The target was a type III secretion needle protein co-chaperone of the EscE/YscE/SsaE family, from Betaproteobacteria.

Target sequence: MTPCRLTRIEHVLHADRDGTARDRALEKLLAAERLLRQSMRQPDSRENHQAMAAQLDACRSAAQVIERLWRRHHGGQPPWSASHSR

Starting design, an 88-residue minibinder: SKRAQLRIFIEVLRVVLDSLETVEDKDELEESLDEIDDIDDLEDKFEDAVNKIFDIAIKGPEGIKDIKDALKNFFSSSMEFLKNLKKS

Folding the sequences together gives this model.
């Protein structure tokens, strides 16, 4: 019926053989997690703490989306030459 | 604060959108996400964005089952976030 939609999803991560785009996306999600964890250390309402916990779960699920999309097209781990970190 | 948490959520959503070249008005969506002050408005825009992502990833070939599960979890967790943020 409409198979072309999946092909469009595949363009960014499919072309990303060495995992550079994947790693950039994961780094941004990691930064968001750190901000959330820092915010959760402060005293806050139960509702706000629960909101931050839910947001942390969303970050982790987004990371799984990125990882699983990349893995579907490349079937493996990132290459050795990926940036080691700063 | 609610604004700080909305900003973090918008960044997470932007990462998912950036990984996908499937939303032709992505730049307009990202720009409108930067200016959101109202949780109800964000909720509408988020559902619109997620539906576009779901249509692309869920309606694809059968080999995306684990991706489908991750997207469902992302959507569920994001709606829980917005629900609790409204209460706070």

The site was a mostly helical surface, where small and hydrophobic target residues such as Leu29, Ala58 and Val65 lay beside polar ones such as Gln55, Arg68 and Arg72. The binder met it mainly through helices 1 and 4. All structures and binding effects below came from prediction, not from laboratory measurement.

Each mutation was made in the binder's best sequence so far, called the template.

## Mutant 1: Phe81 to Glu

With Phe81 changed to Glu, binding was expected to fall far below the template's. The ring, on helix 4, had rested against the target's Ala51, Ala54 and Gln55, and without it no reliable complex emerged. Alanines offer a carboxylate nothing in exchange for the water it must shed, a likely reason.

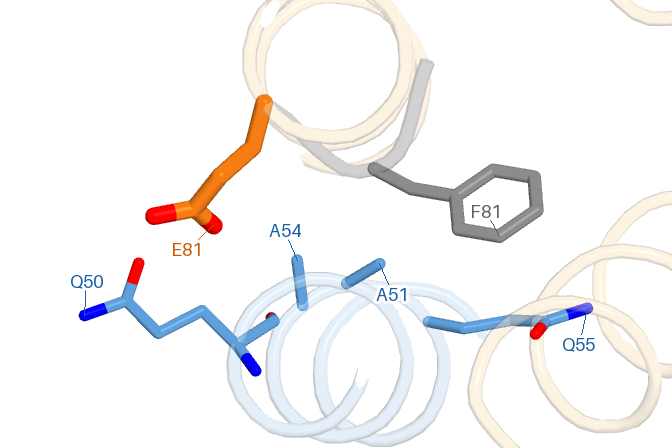
Phe81 to Glu, overlaid on the template's pose by target Ala51, Ala54 and Gln55, with the old side chain gray, the new orange and target residues blue. Only one of the repeated predictions is pictured each time, with dashes for its possible hydrogen bonds; the text follows the consensus of the predictions, so the two can differ.

## Mutant 2: Leu85 to Ala

Leu85 to Ala was predicted to bind far more weakly than the template. This helix 4 leucine had only grazed the target's Asn48 and Ala51, yet the mutant had no dependable pose. Such light contact hardly explains the loss; the leucine may also have supported the binder's own fold.

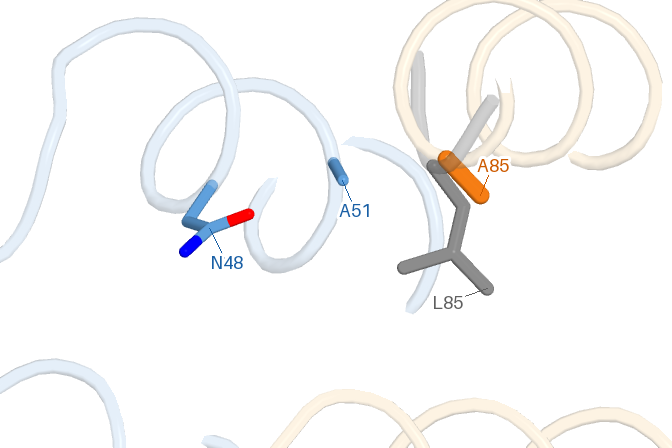
Leu85 to Ala beside target Asn48 and Ala51.

## Mutant 3: Ser19 to Met, Asn73 to Thr

The mutant carrying Ser19 to Met and Asn73 to Thr associated less readily in the model. Both positions went from marginal contact to real packing: Met19 (helix 1) on the target's Ile9, Leu13 and Ile66, and Thr73 (helix 4) on its Ser61. However, the binder's Phe81 lost target Ala54, so local gains may have cost fit elsewhere.

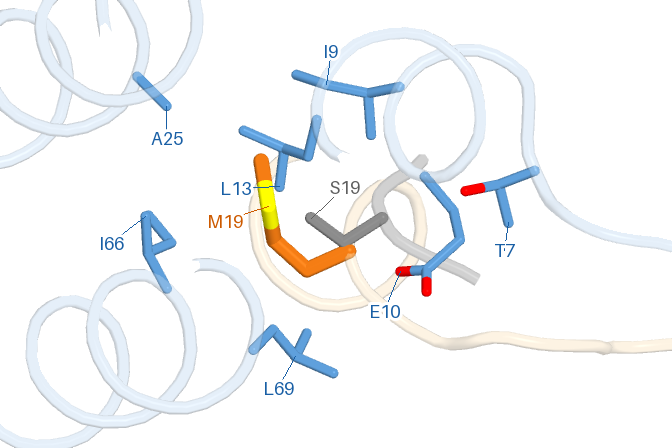
Ser19 to Met near target Ile9, Leu13 and Ile66, with the template overlaid on the new pose.

## Mutant 4: Ile8 to Pro, Gly63 to Ser

With Ile8 to Pro and Gly63 to Ser, expected binding dropped sharply, and placement became uncertain. Ile8, in helix 1, had nestled among the target's Ala32, Leu35, Leu36 and Gln55, while the loop residue Gly63 only brushed its Arg72. Proline disrupts helices, making it the likelier cause, though it was not tested alone.

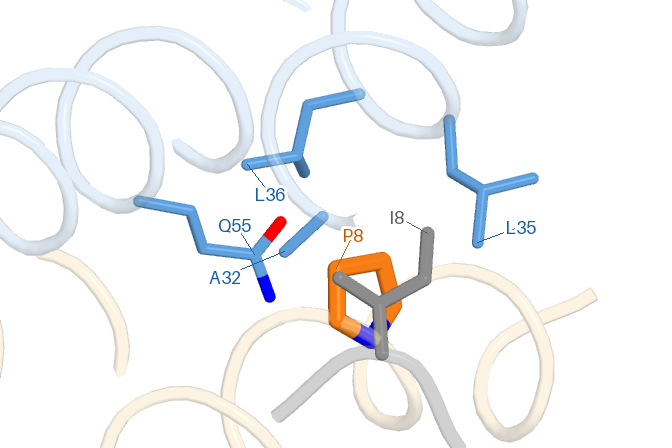
Ile8 to Pro among target Ala32, Leu35, Leu36 and Gln55.

## Mutant 5: Ile67 to Asn

Against the template, Ile67 to Asn was a far weaker predicted binder, with no credible pose. Ile67, on helix 4, had lain against the target's Arg68, Leu69 and Arg72. Arginine has a nonpolar stalk beneath its charged tip, so this patch probably suited a hydrocarbon better than an amide.

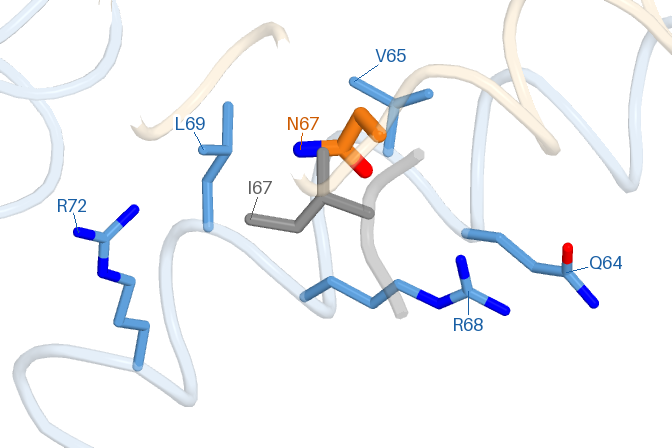
Ile67 to Asn near target Arg68, Leu69 and Arg72.

## Mutant 6: Thr22 to Asp, Phe74 to Leu

Combining Thr22 to Asp with Phe74 to Leu made modelled association much less favorable, leaving the complex undefined. The loop residue Thr22 had scarcely reached the target's Arg5, whereas Phe74, on helix 4, covered its Ala58, Ser61 and Ala62. Leucine may have been too small to fill the space over these short side chains.

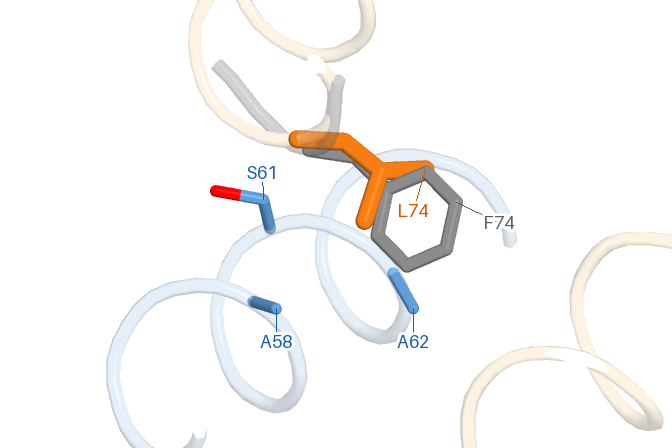
Phe74 to Leu over target Ala58, Ser61 and Ala62.

## Mutant 7: Asp66 to Trp, Asp69 to Tyr

With Asp66 to Trp and Asp69 to Tyr, both in helix 4, binding was expected to decrease greatly. Asp66 had packed against the target's Arg68 and shared a backbone hydrogen bond with it; Asp69 had no lasting contact. No convincing pose remained, perhaps because negative charge near the arginine had given way to bulk.

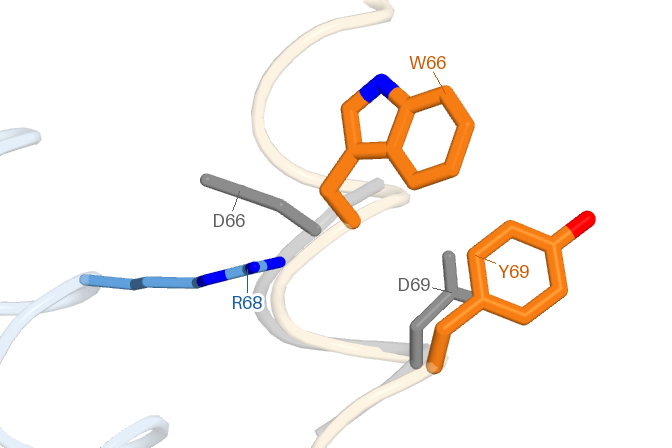
Asp66 to Trp and Asp69 to Tyr near target Arg68.

## Mutant 8: Ser19 to Asn, Phe74 to Leu

Ser19 to Asn with Phe74 to Leu was predicted to bind much more weakly and could not be placed reliably. Ser19 had only skimmed the target's Ile9, Leu13 and Ile66. Suspicion again fell on losing the ring over target Ala58 and Ala62, although that mutation was never isolated.

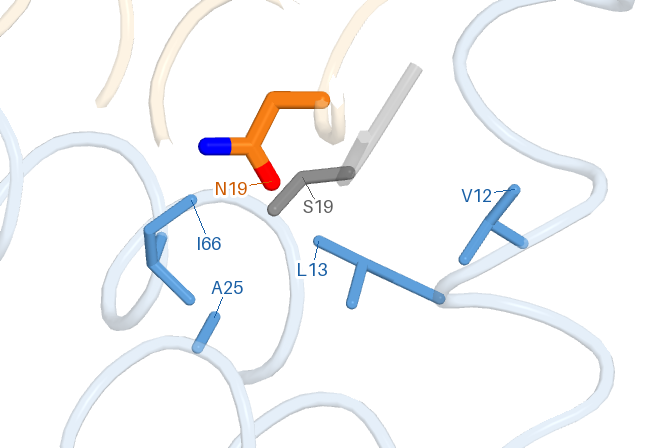
Ser19 to Asn, overlaid on the template's pose near target Val12, Leu13, Ala25 and Ile66.

## Mutant 9: Asp41 to Glu, Lys52 to Glu

The mutant with Asp41 to Glu and Lys52 to Glu associated more readily in the model and became the template. Neither helix 3 position held a steady target contact before or after, so contacts did not explain the gain. Added negative charge may have complemented the arginine-rich target, but the two mutations' shares were unknown.

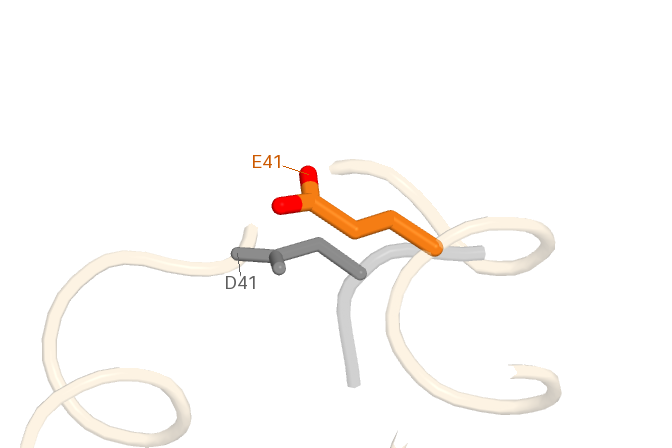
Asp41 to Glu, with no target residue close enough to draw.

## Mutant 10: Gln5 to Gly

With Gln5 changed to Gly, binding was expected to fall steeply from the new template's level. Gln5, in helix 1, had packed on the target's Met52 and made a backbone hydrogen bond with its Gln55. Glycine removes the side chain and loosens helices, either of which could explain why no trustworthy pose was found.

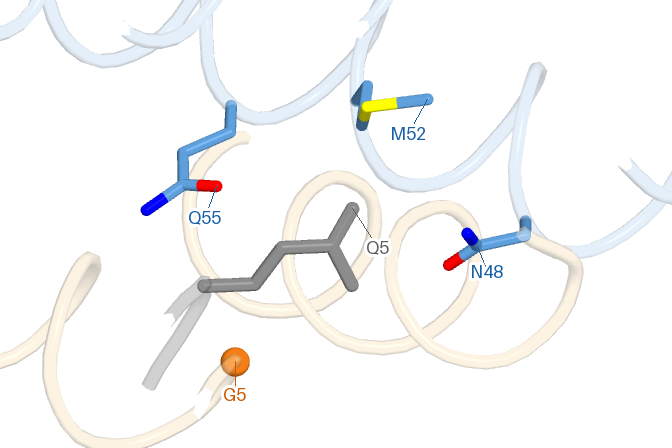
Gln5 to Gly, overlaid on the template's pose by target Asn48, Met52 and Gln55.

## Mutant 11: Glu21 to Arg

Glu21 to Arg was predicted to bind about as well as the template, which was retained. This loop position, without steady contact in the template, gained a backbone-to-backbone hydrogen bond with the target's Val12. Meanwhile the binder's Ile8 lost target Ala32 and Leu35, possibly cancelling the benefit.

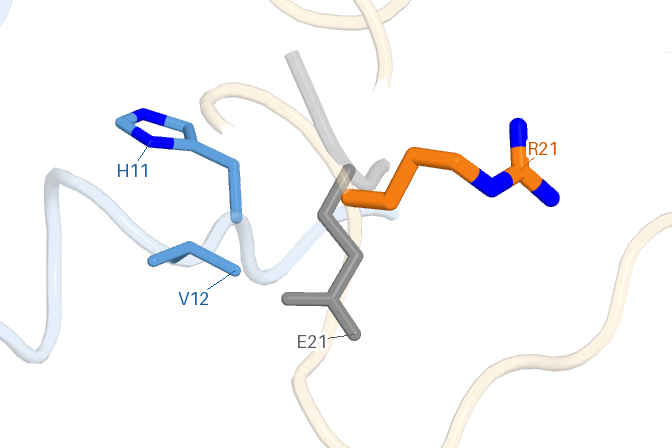
Glu21 to Arg near target His11 and Val12, with the template overlaid on the new pose.

## Mutant 12: Glu62 to Gly

The Glu62 to Gly mutant associated roughly as readily in the model and was not adopted. The loop glutamate had barely met the target's Arg72, and glycine formed a backbone hydrogen bond with it instead. The acidic side chain thus seemed dispensable.

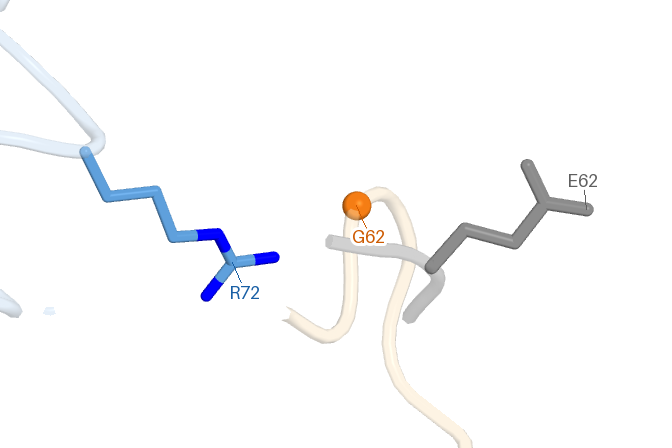
Glu62 to Gly beside target Arg72.

## Mutant 13: Ala70 to Arg

With Ala70 changed to Arg, expected binding decreased drastically, and no clear complex formed. Ala70, on helix 4, had sat snugly against the target's Gln64, Val65 and Arg68. Arginine probably lacked room there and brought like charges together.

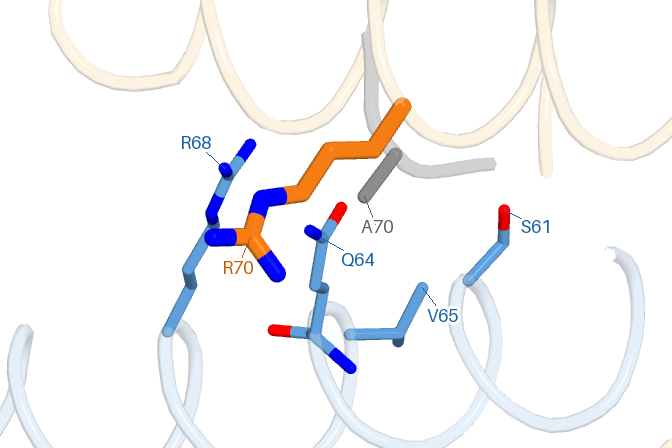
Ala70 to Arg, overlaid on the template's pose by target Gln64, Val65 and Arg68.

## Mutant 14: Asp66 to Arg

Asp66 to Arg was a far weaker predicted binder than the template. The packing and backbone hydrogen bond with the target's Arg68 gave way to an uncertain pose. Charge repulsion was plausible, but both replacements tried here, Trp and Arg, were large as well as nonacidic, so size could also have mattered.

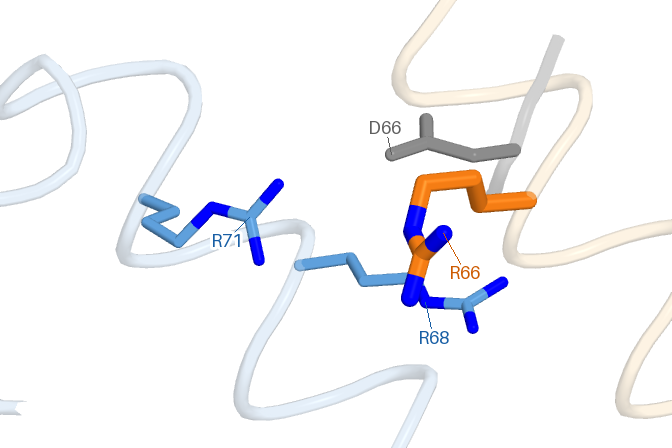
Asp66 to Arg, overlaid on the template's pose near target Arg68 and Arg71.

## Mutant 15: Ala49 to Gly

The Ala49 to Gly mutant associated more readily in the model and became the template. This helix 3 position had no steady target contact in either form, but the interface shifted. The binder's Glu21 now packed on target His14 and its Glu62 on target Leu69, while its Pro61 gained a backbone hydrogen bond to target Arg72. The binder's Ile8 lost target Gln55, and its Ala70 lost target Arg68. Removing a methyl group may have let the helices settle differently.

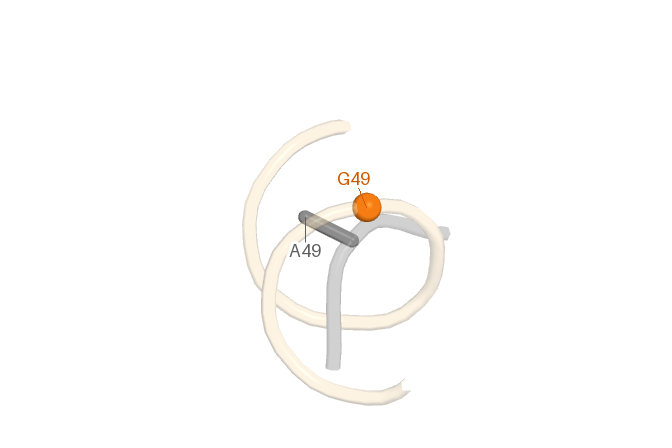
Ala49 to Gly, with no target residue close enough to draw.

## Mutant 16: Asp25 to Leu, Gly60 to Asn

With Asp25 to Leu and Gly60 to Asn, binding was expected to decrease. Neither loop position engaged the target steadily, before or after. The binder's Ile8 regained target Gln55, but the new contacts of its Glu21, Pro61 and Glu62 vanished, suggesting that one or both mutations had reshaped the loops.

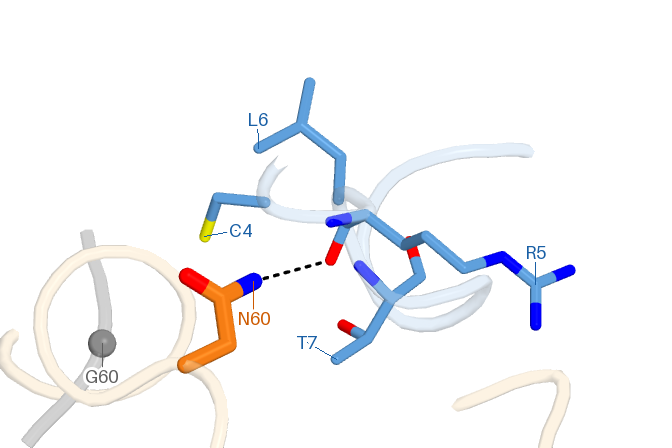
Gly60 to Asn near target Cys4, Arg5, Leu6 and Thr7.

## Mutant 17: Ile53 to Val

Ile53 to Val was predicted to bind about the same as the template, which stayed. Neither side chain at this helix 3 position made lasting target contact, and the slight shortening was apparently tolerated.

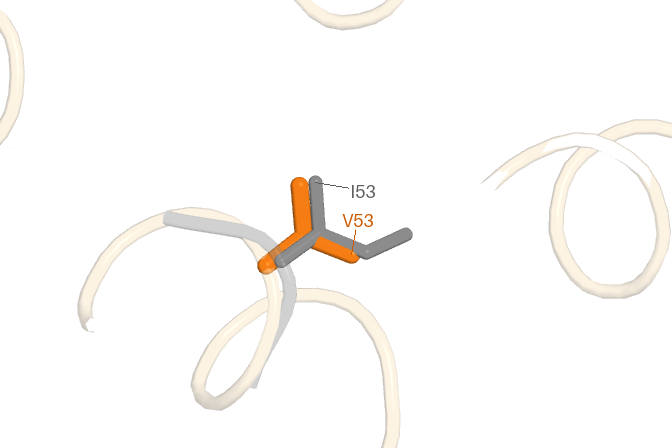
Ile53 to Val, with no target residue close enough to draw.

## What the target favored

The best design was mutant 15, carrying Asp41 to Glu, Ala49 to Gly and Lys52 to Glu. Its predicted binding far exceeded the starting design's, and its interface was modelled with confidence.

Final sequence: SKRAQLRIFIEVLRVVLDSLETVEDKDELEESLDEIDDIDELEDKFEDGVNEIFDIAIKGPEGIKDIKDALKNFFSSSMEFLKNLKKS

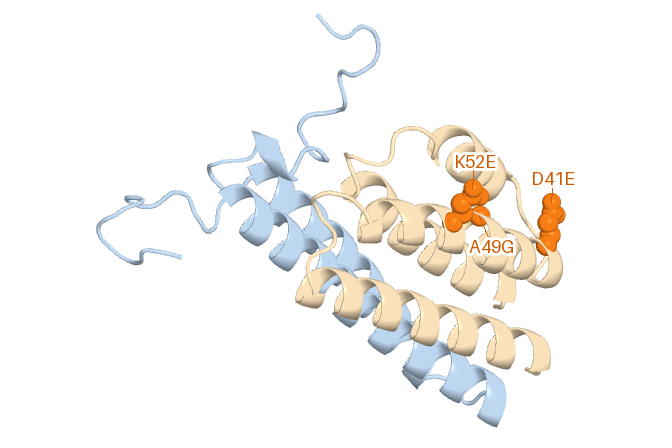
The final complex, with the target pale blue, the binder pale orange and side chains differing from the start as orange spheres.

The predictions favored keeping the contact face and adjusting helix 3, away from the interface. On binder helix 4, they favored hydrophobic Phe81 and Leu85 near target Ala51, Ile67 against target Leu69 and the flanking arginines, small Ala70 against target Val65, and short, acidic Asp66 beside target Arg68. Aromatic Phe74 over target Ala58 and Ala62 was supported only by paired mutations.

On binder helix 1, they favored Gln5 against target Met52 and, less certainly, Ile8 against target Leu35 and Leu36. The binder's Val12, Val15, Val16 and Leu71 added nonpolar packing but went untested.

The changes to avoid were polar groups on hydrophobic patches, large or positive side chains near target Arg68, trimming Leu85, and proline or glycine at the contact positions of helix 1. A new contact alone did not guarantee better predicted binding.